# Designing an antibody Fv against an E. coli hydrolase

A loop glutamate, ringed by antibody side chains, is the most distinctive residue at this site on 1,4-dihydroxy-2-naphthoyl-CoA hydrolase from Escherichia coli. Every structure and outcome here is a computer prediction, with nothing measured in a lab.

Target sequence: MIWKRKITLEALNAMGEGNMVGFLDIRFEHIGDDTLEATMPVDSRTKQPFGLLHGGASVVLAESIGSVAGYLCTEGEQKVVGLEINANHVRSAREGRVRGVCKPLHLGSRHQVWQIEIFDEKGRLCCSSRLTTAIL

Starting Fv: VH: QVQLVQSGAEVKKPGASVKVSCKAFGYTFTNYYIHWVRQAPGQGLEWVGWINFNSGSTRYAQKFQGRVTMTRDTSISTAYMELSRLRSDDTAVYYCARSDPLGGFAFNSWGQGTMVTVSS VL: DIQMTQSPSSVSASVGDRVTIACQASQYVEFLVNWYQQRPGKAPQLLIYAADKLASGVPSRFSGSGSGTDFTLTINSLQPEDFATYYCQQNDLYTFTFGGGTKLEIK

Co-folded model of the target and the binder:
């Protein structure tokens, strides 16, 4: 178990009230031993002009999951900020909800690297992302 | 470092209303909850409700439903609690307190308290 | 609503003693219990959150334990400043319930 902080799904989802995370209806749904999962709808809030899930919305989901995972691996007064995120969009989505699965690639004392993979409801990979965070 | 400063003591007659303010210093009032807790003389702590300062959403203890209203003004970083149809057993010190989701919703900063006296 | 039953209601103890205060939830609350200290005439202050995590600046002689329904605050080697009233609190985001309090008095 990689988490240094004790938290519930209810608390994670409360963080989204009144901001972009809540506006996009991002929902944290699972905390595993070394994974964090959240979903996001594919609808008018997250679609690009041609009716498919916006690649940028996928990056918002990835950033959101990775930043929370990064924070849960800190303690005390430490905080986490994003330094860099990259993503490869490999499959479109047009309806339903997508699921992001976040796992650690590197947990250093000053930096972390997270992998976030985003899947459609049929379990097909839509986006592969890496988030680098700094611990302050 | 978070500081919560409350409005001054109030004396009210039964049937009146009271509005207590809680101003925050040293941080933005976004993504946090302001709770109100009261303590009658010689008694324990009683949770009244919360307001999410970012969204303005509220939740009240069942006992106060219909008599309490919590609001906030983001431009001056201030939360308010208004209690109506006051009765003598509403006499108490009213505290505001801050919590956030990542701190386990623990009340990690408290105001100094506001004495509200309801006397006939 | 969840009821928090706190015991004892008061304790008389000496400096240097070890004191244990218990709190029982009426239903399962996992680790969602906090503890507060209130000195006479002052606002409460957070001691313990998430059942067993010390708040910033709290001395290590304080500890919390428990999960589910049964929770304990322990003070090892009491100091003069520890004579106060202690409250447990359950939270589930929707409601927040305090125990009745435990007054710790000097013997």
């Amino acid at each position: 178990m990689i988490w240094k902080r004790k938290i519930t799904l209810e608390a994670l989802n409360a963080m989204g009230e009144g901001n972009m995370v809540g506006f996009l209806d991002i929902r944290f749904e699972h905390i595993g031993d070394d994974t964090l999962e959240a979903t996001m709808p594919v609808d008018s809030r997250t679609k690009q002009p041609f009716g498919l899930l916006h690649g940028g919305a996928s990056v918002v989901l990835a950033e959101s999951i990775g930043s929370v995972a990064g924070y849960l691996c800190t303690e005390g007064e430490q905080k986490v900020v994003g330094l860099e995120i990259n993503a490869n969009h490999v499959r479109s989505a047009r309806e339903g909800r997508v699921r992001g699965v976040c796992k650690p690639l590197h947990l250093g004392s000053r930096h972390q690297v997270w992998q976030i993979e985003i899947f459609d409801e049929k379990g097909r990979l839509c986006c592969s992302s890496r988030l680098t965070t700094a611990i302050l | 470092q978070v500081q919560l400063v409350q409005s001054g003591a109030e004396v009210k007659k039964p049937g009146a209303s009271v509005k207590v303010s809680c101003k925050a210093f040293g941080y933005t009032f976004t993504n946090y909850y302001i709770h109100w807790v009261r303590q009658a003389p010689g008694q324990g702590l009683e949770w009244v409700g919360w307001i999410n300062f970012n969204s303005g959403s509220t939740r009240y203890a069942q006992k106060f439903q219909g008599r309490v209203t919590m609001t906030r003004d983001t431009s001056i970083s201030t939360a308010y609690m208004e209690l109506s149809r006051l009765r003598s057993d509403d006499t108490a010190v009213y505290y505001c307190a801050r919590s956030d989701p990542l701190g386990g919703f623990a009340f990690n900063s408290w105001g100094q308290g506001t004495m509200v006296t309801v006397s006939s | 609503d969840i009821q928090m039953t706190q015991s004892p209601s008061s304790v008389s103890a000496s400096v240097g003693d070890r004191v244990t205060i218990a709190c029982q939830a009426s239903q399962y609350v996992e680790f969602l219990v906090n503890w507060y200290q209130q000195r006479p005439g002052k606002a409460p202050q957070l001691l313990i959150y998430a059942a067993d995590k010390l708040a910033s600046g709290v001395p290590s002689r304080f500890s919390g334990s428990g999960s589910g329904t049964d929770f304990t605050l322990t003070i090892n080697s009491l100091q003069p400043e520890d004579f106060a009233t202690y409250y447990c609190q359950q939270n589930d985001l929707y409601t927040f319930t305090f125990g009745g309090g435990t007054k710790l008095e000097i013997k």

HC and LC mark the binder's heavy and light chains, each numbered sequentially. At the start, HC Y33, S55 and S57 hydrogen-bond to that glutamate, target E17. CDR-H3 rests against helical target residues A11, A14, M15 and Y71, while the LC meets the target loop from K6 to T8.

Each variant is built on the reference, the best design so far, and compared with it. Edits carry forward only when a variant becomes the reference.

## Variant 1

Q: HC F29 and G103 have no steady target contacts. After HC F29Y and G103K, how well does this binder bind?

A: Probably about as well as before. HC Y29 makes no lasting contact, and HC K103 forms a salt bridge with target E77. That gain may be offset as HC P101 loses its packing against target A11 and M15.

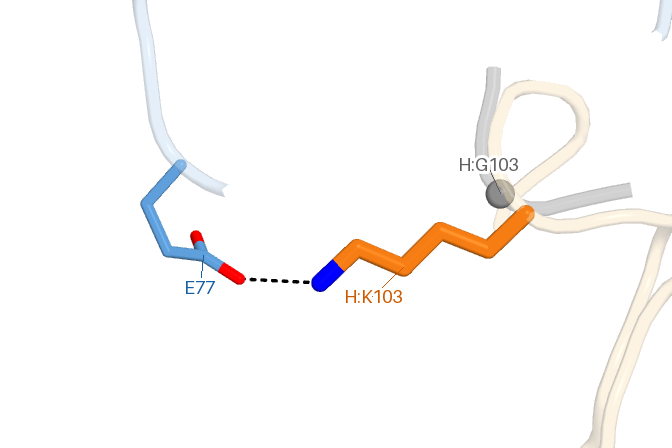
HC G103K is shown with the old residue in gray, the new side chain in orange and target E77 in blue. Dashes in these pictures mark polar contacts in a single prediction; the text follows the consensus of the predictions, so the two can differ.

## Variant 2

Q: HC S55 hydrogen-bonds to and lies against target E17, while HC F29 and G104 make no lasting contact. How does a binder with HC F29Y, S55G and G104L compare with the reference?

A: It is predicted to outperform it by far and becomes the reference. HC L104 packs against target K6 and I7. HC G55 only grazes target E17 and G18, but the HC S57 backbone gains a hydrogen bond to E17. Leucine may add useful nonpolar contact, and glycine may let CDR-H2 settle, though no edit can be credited alone.

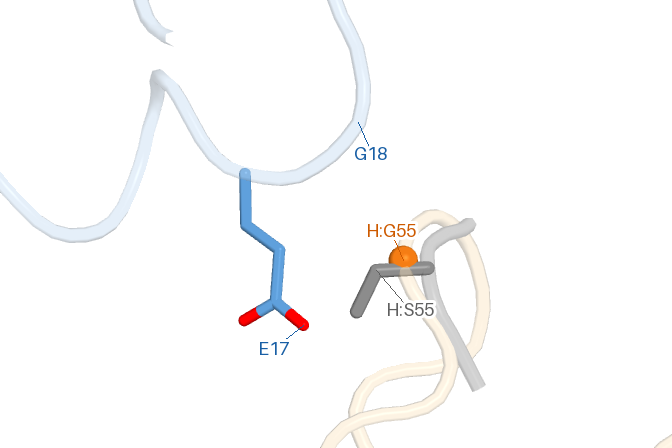
HC S55G appears beside target E17 and G18.

## Variant 3

Q: Neither HC N108 nor LC T95 steadily touches the target. Is the variant with HC N108L and LC T95S a stronger binder than the reference?

A: No, it is predicted to be equivalent. Neither new residue engages the target. HC N31 gains hydrogen bonds to the backbone of target A14 and E17 but loses its packing with M15.

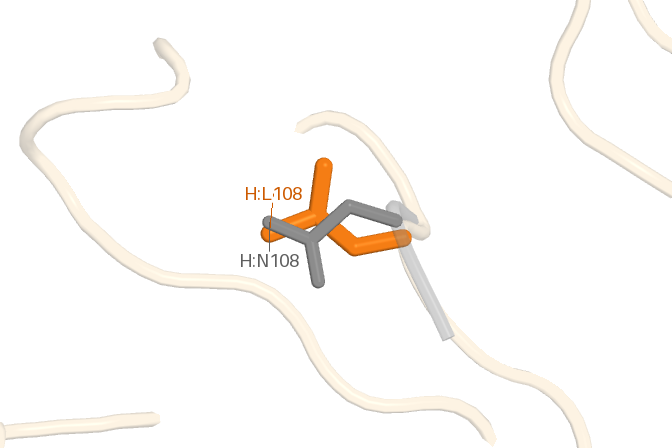
HC N108L has no target residue near enough to draw.

## Variant 4

Q: HC G55 grazes target E17 and G18, and HC P101 rests on target A11, A14 and M15. Were the binder to carry HC G55W and P101I, how would it fare?

A: Likely far worse than the reference. HC W55 packs against target E17 and G18 and hydrogen-bonds to their backbone, while HC I101 keeps proline's partners. However, HC N31 loses target M15, and HC N52 loses its packing with target E17. Tryptophan's bulk or the loss of proline's rigidity may displace these neighbors.

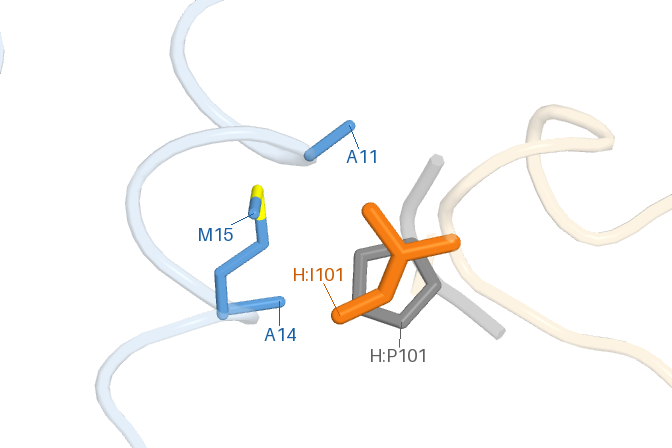
HC P101I faces target A11, A14 and M15.

## Variant 5

Q: The backbone of LC A50, in CDR-L2, hydrogen-bonds to target K6. Does LC A50E compromise binding?

A: Yes, predicted binding is compromised. LC E50 lies against target K6 without that hydrogen bond or a salt bridge, and the positive charge of LC K53 now sits near K6. HC N54 also loses its bonds to the target backbone. The larger side chain may upset the fit around the lysine despite its complementary charge.

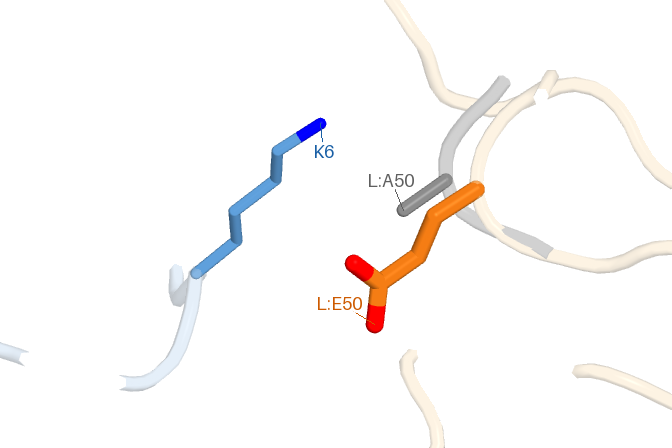
LC A50E is drawn with target K6.

## Variant 6

Q: HC L102 contacts target M15 and Y71, LC F31 covers target K6 and T8, and the LC A50 backbone bonds to K6. After HC L102Y, LC F31Y and LC A50D, how well does this binder bind?

A: Probably far less well than before. The model cannot place the binder reliably, so its contacts are unknown. Larger, more polar side chains may disrupt these contact points, but the blame cannot be divided.

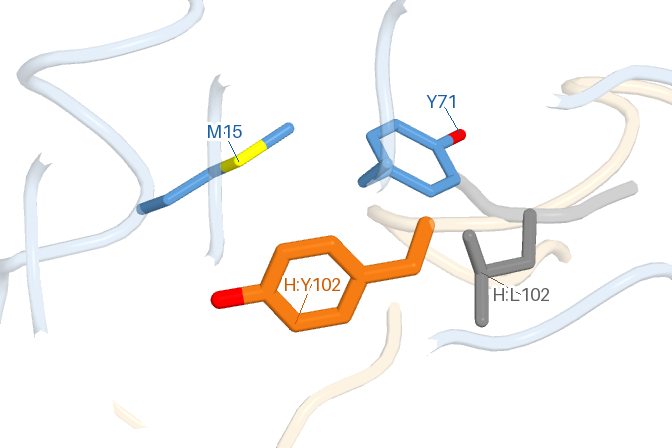
HC L102Y is shown with target M15 and Y71, with the old binder overlaid on the new pose.

## Variant 7

Q: HC D100, in CDR-H3, has no steady target contact. How does HC D100E affect the binder?

A: The variant probably outperforms the reference slightly, and it becomes the reference. HC E100 also lacks a target partner. HC N31 gains a hydrogen bond to the target E17 backbone and LC S56 gains one to target E77, while HC N54 lets go of target E17 and G18. The longer side chain presumably acts indirectly.

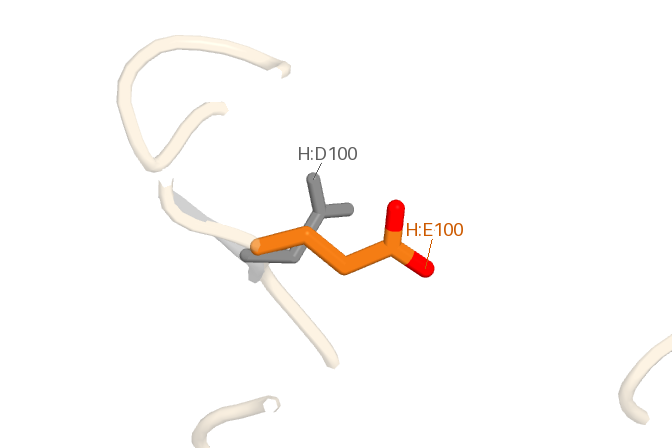
HC D100E appears with no target residue in drawing range.

## Variant 8

Q: LC T95, in CDR-L3, makes no lasting target contact. Is the LC T95S variant a stronger binder than the reference?

A: No, it is modelled as equivalent. LC S95 makes no lasting contact either, so the missing methyl group seems unimportant. HC N54 regains target E17 and G18, while LC S56 loses target E77.

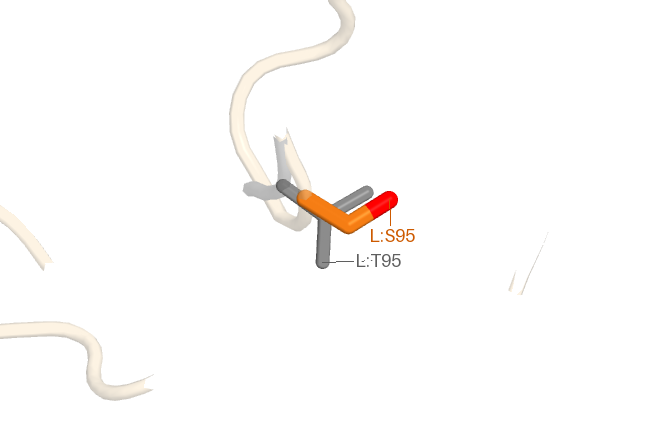
LC T95S has no target residue close enough to show.

## Variant 9

Q: LC D92, also in CDR-L3, has no steady target partner. Were the binder to carry LC D92Q, how would it fare?

A: Likely on par with the reference. The neutral glutamine finds no partner either. LC Y94 gains a hydrogen bond to the target E10 backbone and packs against target A14, without evident benefit.

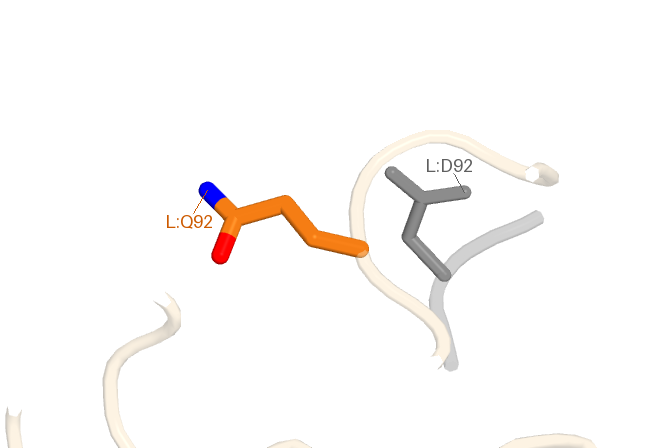
LC D92Q is shown with no target residue in range.

## Variant 10

Q: In the reference, neither LC Y94 nor T95 steadily touches the target. Do LC Y94K and T95S compromise binding?

A: They don't; predicted binding strengthens slightly, and this variant becomes the reference. Neither new residue engages the target, and LC S56 loses its bond to target E77, so the contacts do not explain the gain. Since LC T95S alone is neutral, Y94K or the pairing is the likelier cause.

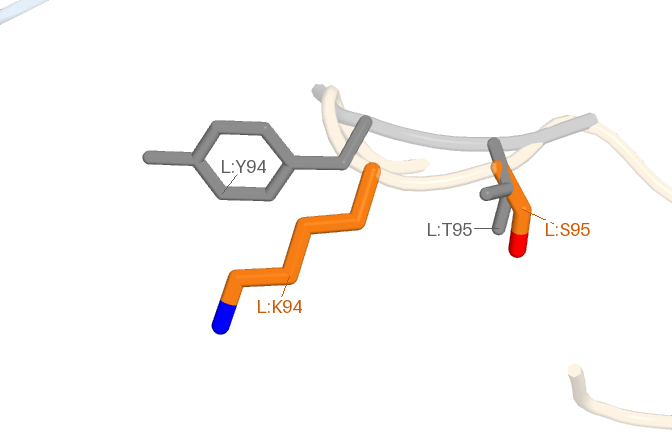
LC Y94K and T95S have no target residue near enough to draw.

## Variant 11

Q: LC D92 now sits near the like charge of target E10, while HC G103 and LC N91 lack steady contacts. After HC G103K, LC N91S and LC D92Q, how well does this binder bind?

A: Probably about as well as before. HC K103 forms a salt bridge with target E77, the like-charge pairing disappears, and the LC L93 backbone bonds to target E10. Losses elsewhere, including LC F31 against target T8, may cancel these gains.

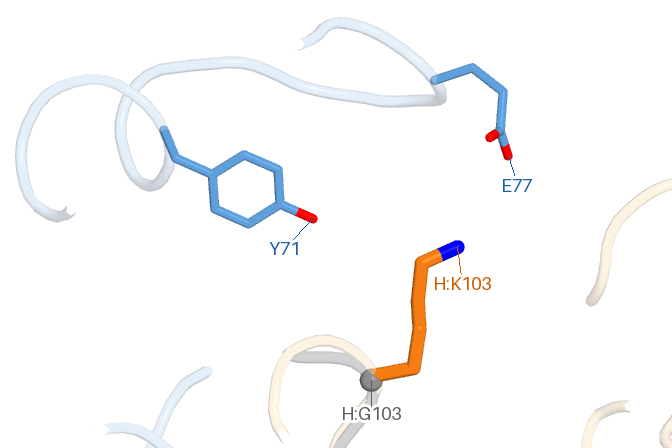
HC G103K appears with target Y71 and E77.

## Variant 12

Q: HC S99 and N108 make no lasting contact, and LC D92 lies near target E10. How does a binder with HC S99A, HC N108L and LC D92Q compare with the reference?

A: It probably matches it. LC Q92 only brushes target E10, which gains contacts with HC F105 and the LC L93 backbone. HC N31 loses its bond to target A14. The repulsion at target E10 seems to cost little.

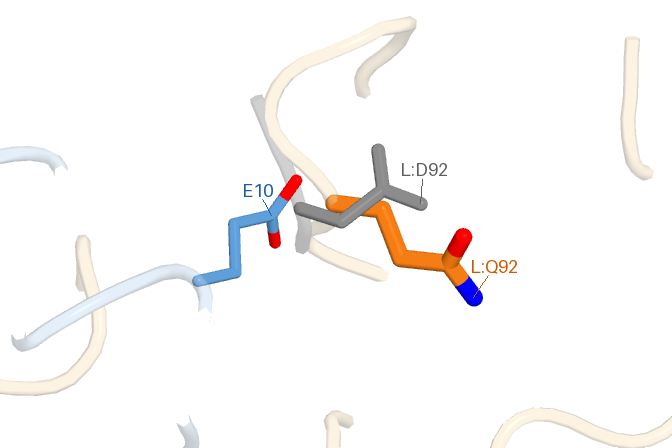
LC D92Q is drawn beside target E10.

## Variant 13

Q: HC N31, in CDR-H1, hydrogen-bonds to the backbone of target A14, M15 and E17 and packs against M15. Is the HC N31L variant a stronger binder than the reference?

A: No, it is predicted to be slightly weaker. Leucine keeps the packing with target M15, but its side chain cannot form hydrogen bonds. An amide probably better suits the exposed backbone where this target helix ends.

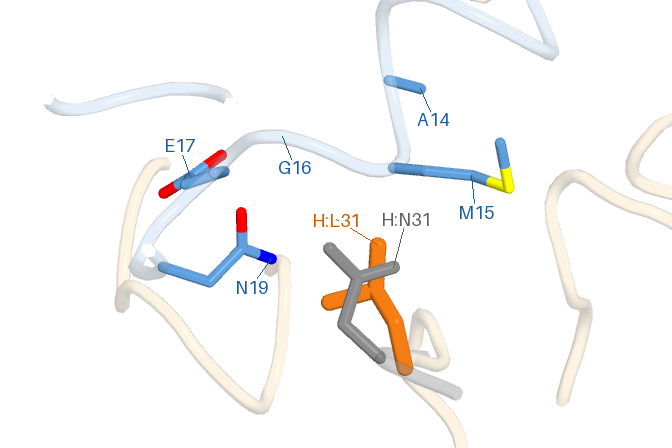
HC N31L is shown with target A14, M15, G16, E17 and N19.

## Variant 14

Q: HC N108, near the end of CDR-H3, has no steady target contact. Were the binder to carry HC N108L alone, how would it fare?

A: Likely on par with the reference. Leucine also stays out of the interface and no other contacts shift, which may explain why either side chain serves.

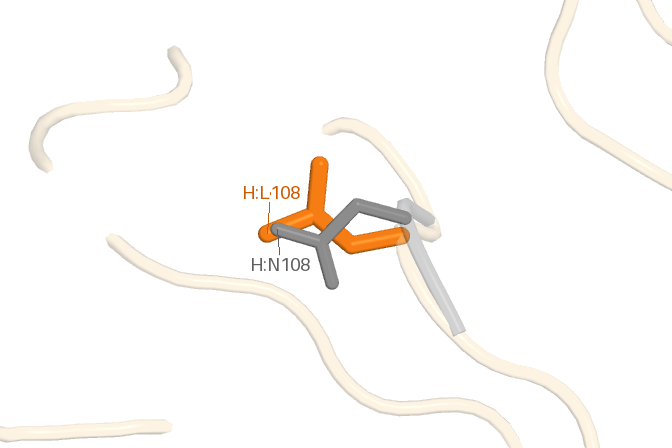
HC N108L appears with no target residue in range.

## Variant 15

Q: LC K53 lies against target K6, and LC D92 is near target E10. Do LC K53E and D92Q compromise binding?

A: No, binding is expected to stay intact, at about the same level. LC E53 only skims target K6, forming no salt bridge, and LC Q92 brushes target E10. Both positions may be too peripheral for charge to matter much.

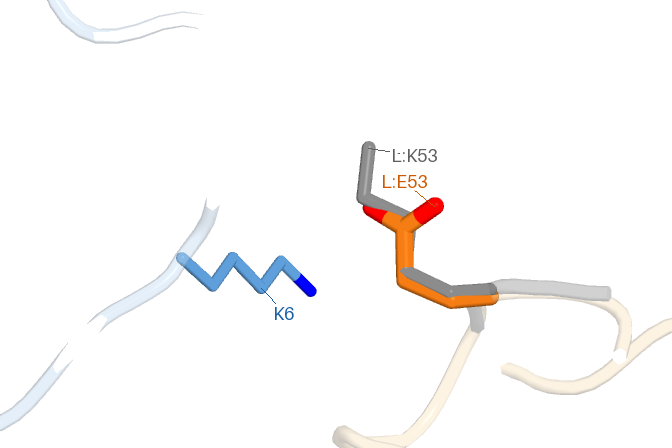
LC K53E is shown beside target K6.

## Variant 16

Q: HC G103 and N108 lack steady contacts, while LC K53 touches target K6. After HC G103L, HC N108L and LC K53E, how well does this binder bind?

A: Probably about as well as before. Neither leucine engages the target, and LC E53 hardly reaches target K6. Nonpolar side chains presumably add little without a surface to cover.

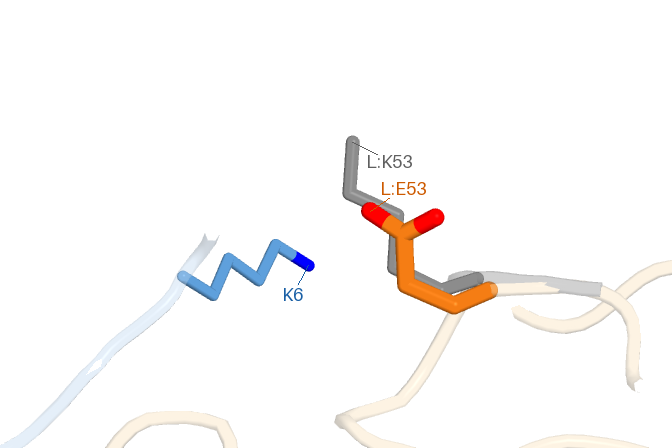
LC K53E and target K6 are seen close up.

## Variant 17

Q: HC L104 contacts target K6 and I7, LC F31 covers target K6 and T8, and HC S99 has no steady partner. How do HC S99L, HC L104D and LC F31Y affect the binder?

A: It probably underperforms the reference by a wide margin. HC D104 trades leucine's packing for a salt bridge with target R5, LC Y31 keeps only target K6, and HC N31 loses target A14 and M15. Lost nonpolar contact may shift the pose, though the tyrosine or the added bulk of HC L99 could also contribute.

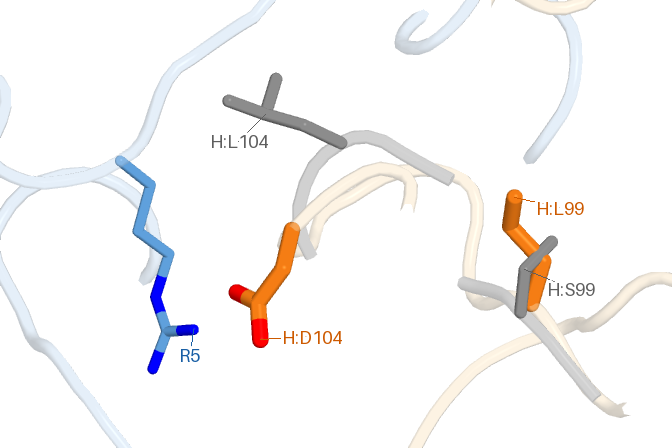
HC L104D and S99L appear with target R5, with the old binder overlaid on the new pose.

## Variant 18

Q: HC G103 and LC E30 make no lasting contact, and LC K53 touches target K6. Is the variant with HC G103K, LC E30R and LC K53N a stronger binder than the reference?

A: No, it is computed to be equivalent. LC R30 forms a salt bridge with target E10, HC K103 finds no steady partner, and LC N53 grazes target K6. Lost packing at target T8 and E10 may offset the bridge.

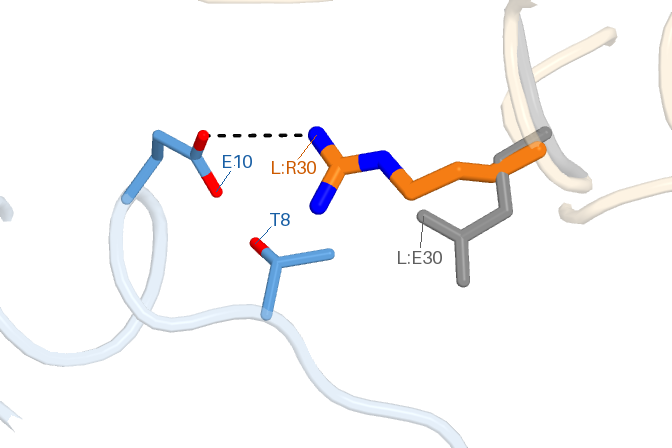
LC E30R is drawn with target T8 and E10.

## Variant 19

Q: HC P101 rests on target A11, A14 and M15, HC L104 on target K6 and I7, and LC L32 on target T8. Were the binder to carry HC P101I, HC L104M and LC L32Q, how would it fare?

A: Likely far worse than the reference. Both HC replacements keep their partners, but LC Q32 loses target T8, and HC N31 and F105 lose target A14. HC P101I also appears in variant 4, which suggests that proline's shape matters, although neither variant isolates it.

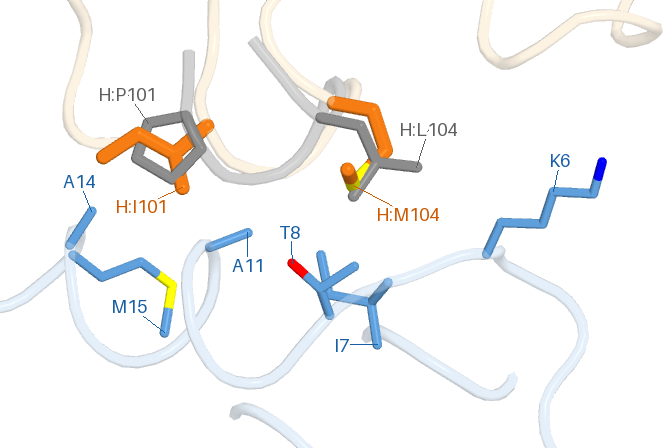
HC P101I and L104M are shown with target K6, I7, T8, A11, A14 and M15.

## The final design

The overall best is variant 10, predicted to bind far better than the start. It carries HC F29Y, S55G, D100E and G104L, with LC Y94K and T95S.

Final Fv: VH: QVQLVQSGAEVKKPGASVKVSCKAFGYTYTNYYIHWVRQAPGQGLEWVGWINFNGGSTRYAQKFQGRVTMTRDTSISTAYMELSRLRSDDTAVYYCARSEPLGLFAFNSWGQGTMVTVSS VL: DIQMTQSPSSVSASVGDRVTIACQASQYVEFLVNWYQQRPGKAPQLLIYAADKLASGVPSRFSGSGSGTDFTLTINSLQPEDFATYYCQQNDLKSFTFGGGTKLEIK

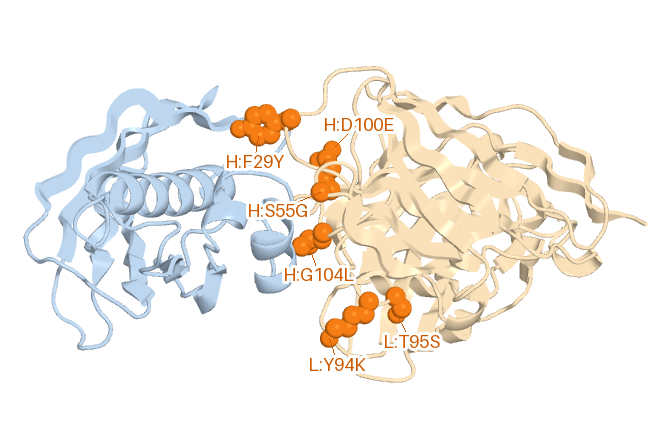
The final complex shows the target in pale blue and the binder in pale orange, with side chains that differ from the start as orange spheres.

## What this target wants from a binder

The predictions favor a nonpolar CDR-H3 at the center. HC P101 and F105 cover target A11 and A14, HC L102 meets target M15 and Y71, and HC L104 reaches target K6 and I7. The one large gain brings in that last leucine together with HC G55 and HC Y29, which rests on target K79 in the final model.

Around target E17, they favor neutral hydrogen-bonding side chains: HC N52 and S57 for the glutamate, and HC N31 for the nearby backbone. At target K6 and T8, the favored arrangement has nonpolar LC F31 and L32, a small LC A50 whose backbone bonds to K6, and a salt bridge from LC D52.

The predictions argue against glutamate at LC 50 and, mildly, leucine at HC 31. They also disfavor combined edits that replace HC P101, L102 or L104, since every such variant fares far worse. New salt bridges to target E77 or E10 bring no clear gain in the combinations tried, and neither does removing the like charge at LC 53 or 92. Preserving close packing and backbone hydrogen bonds appears to matter more than matching charges at the rim.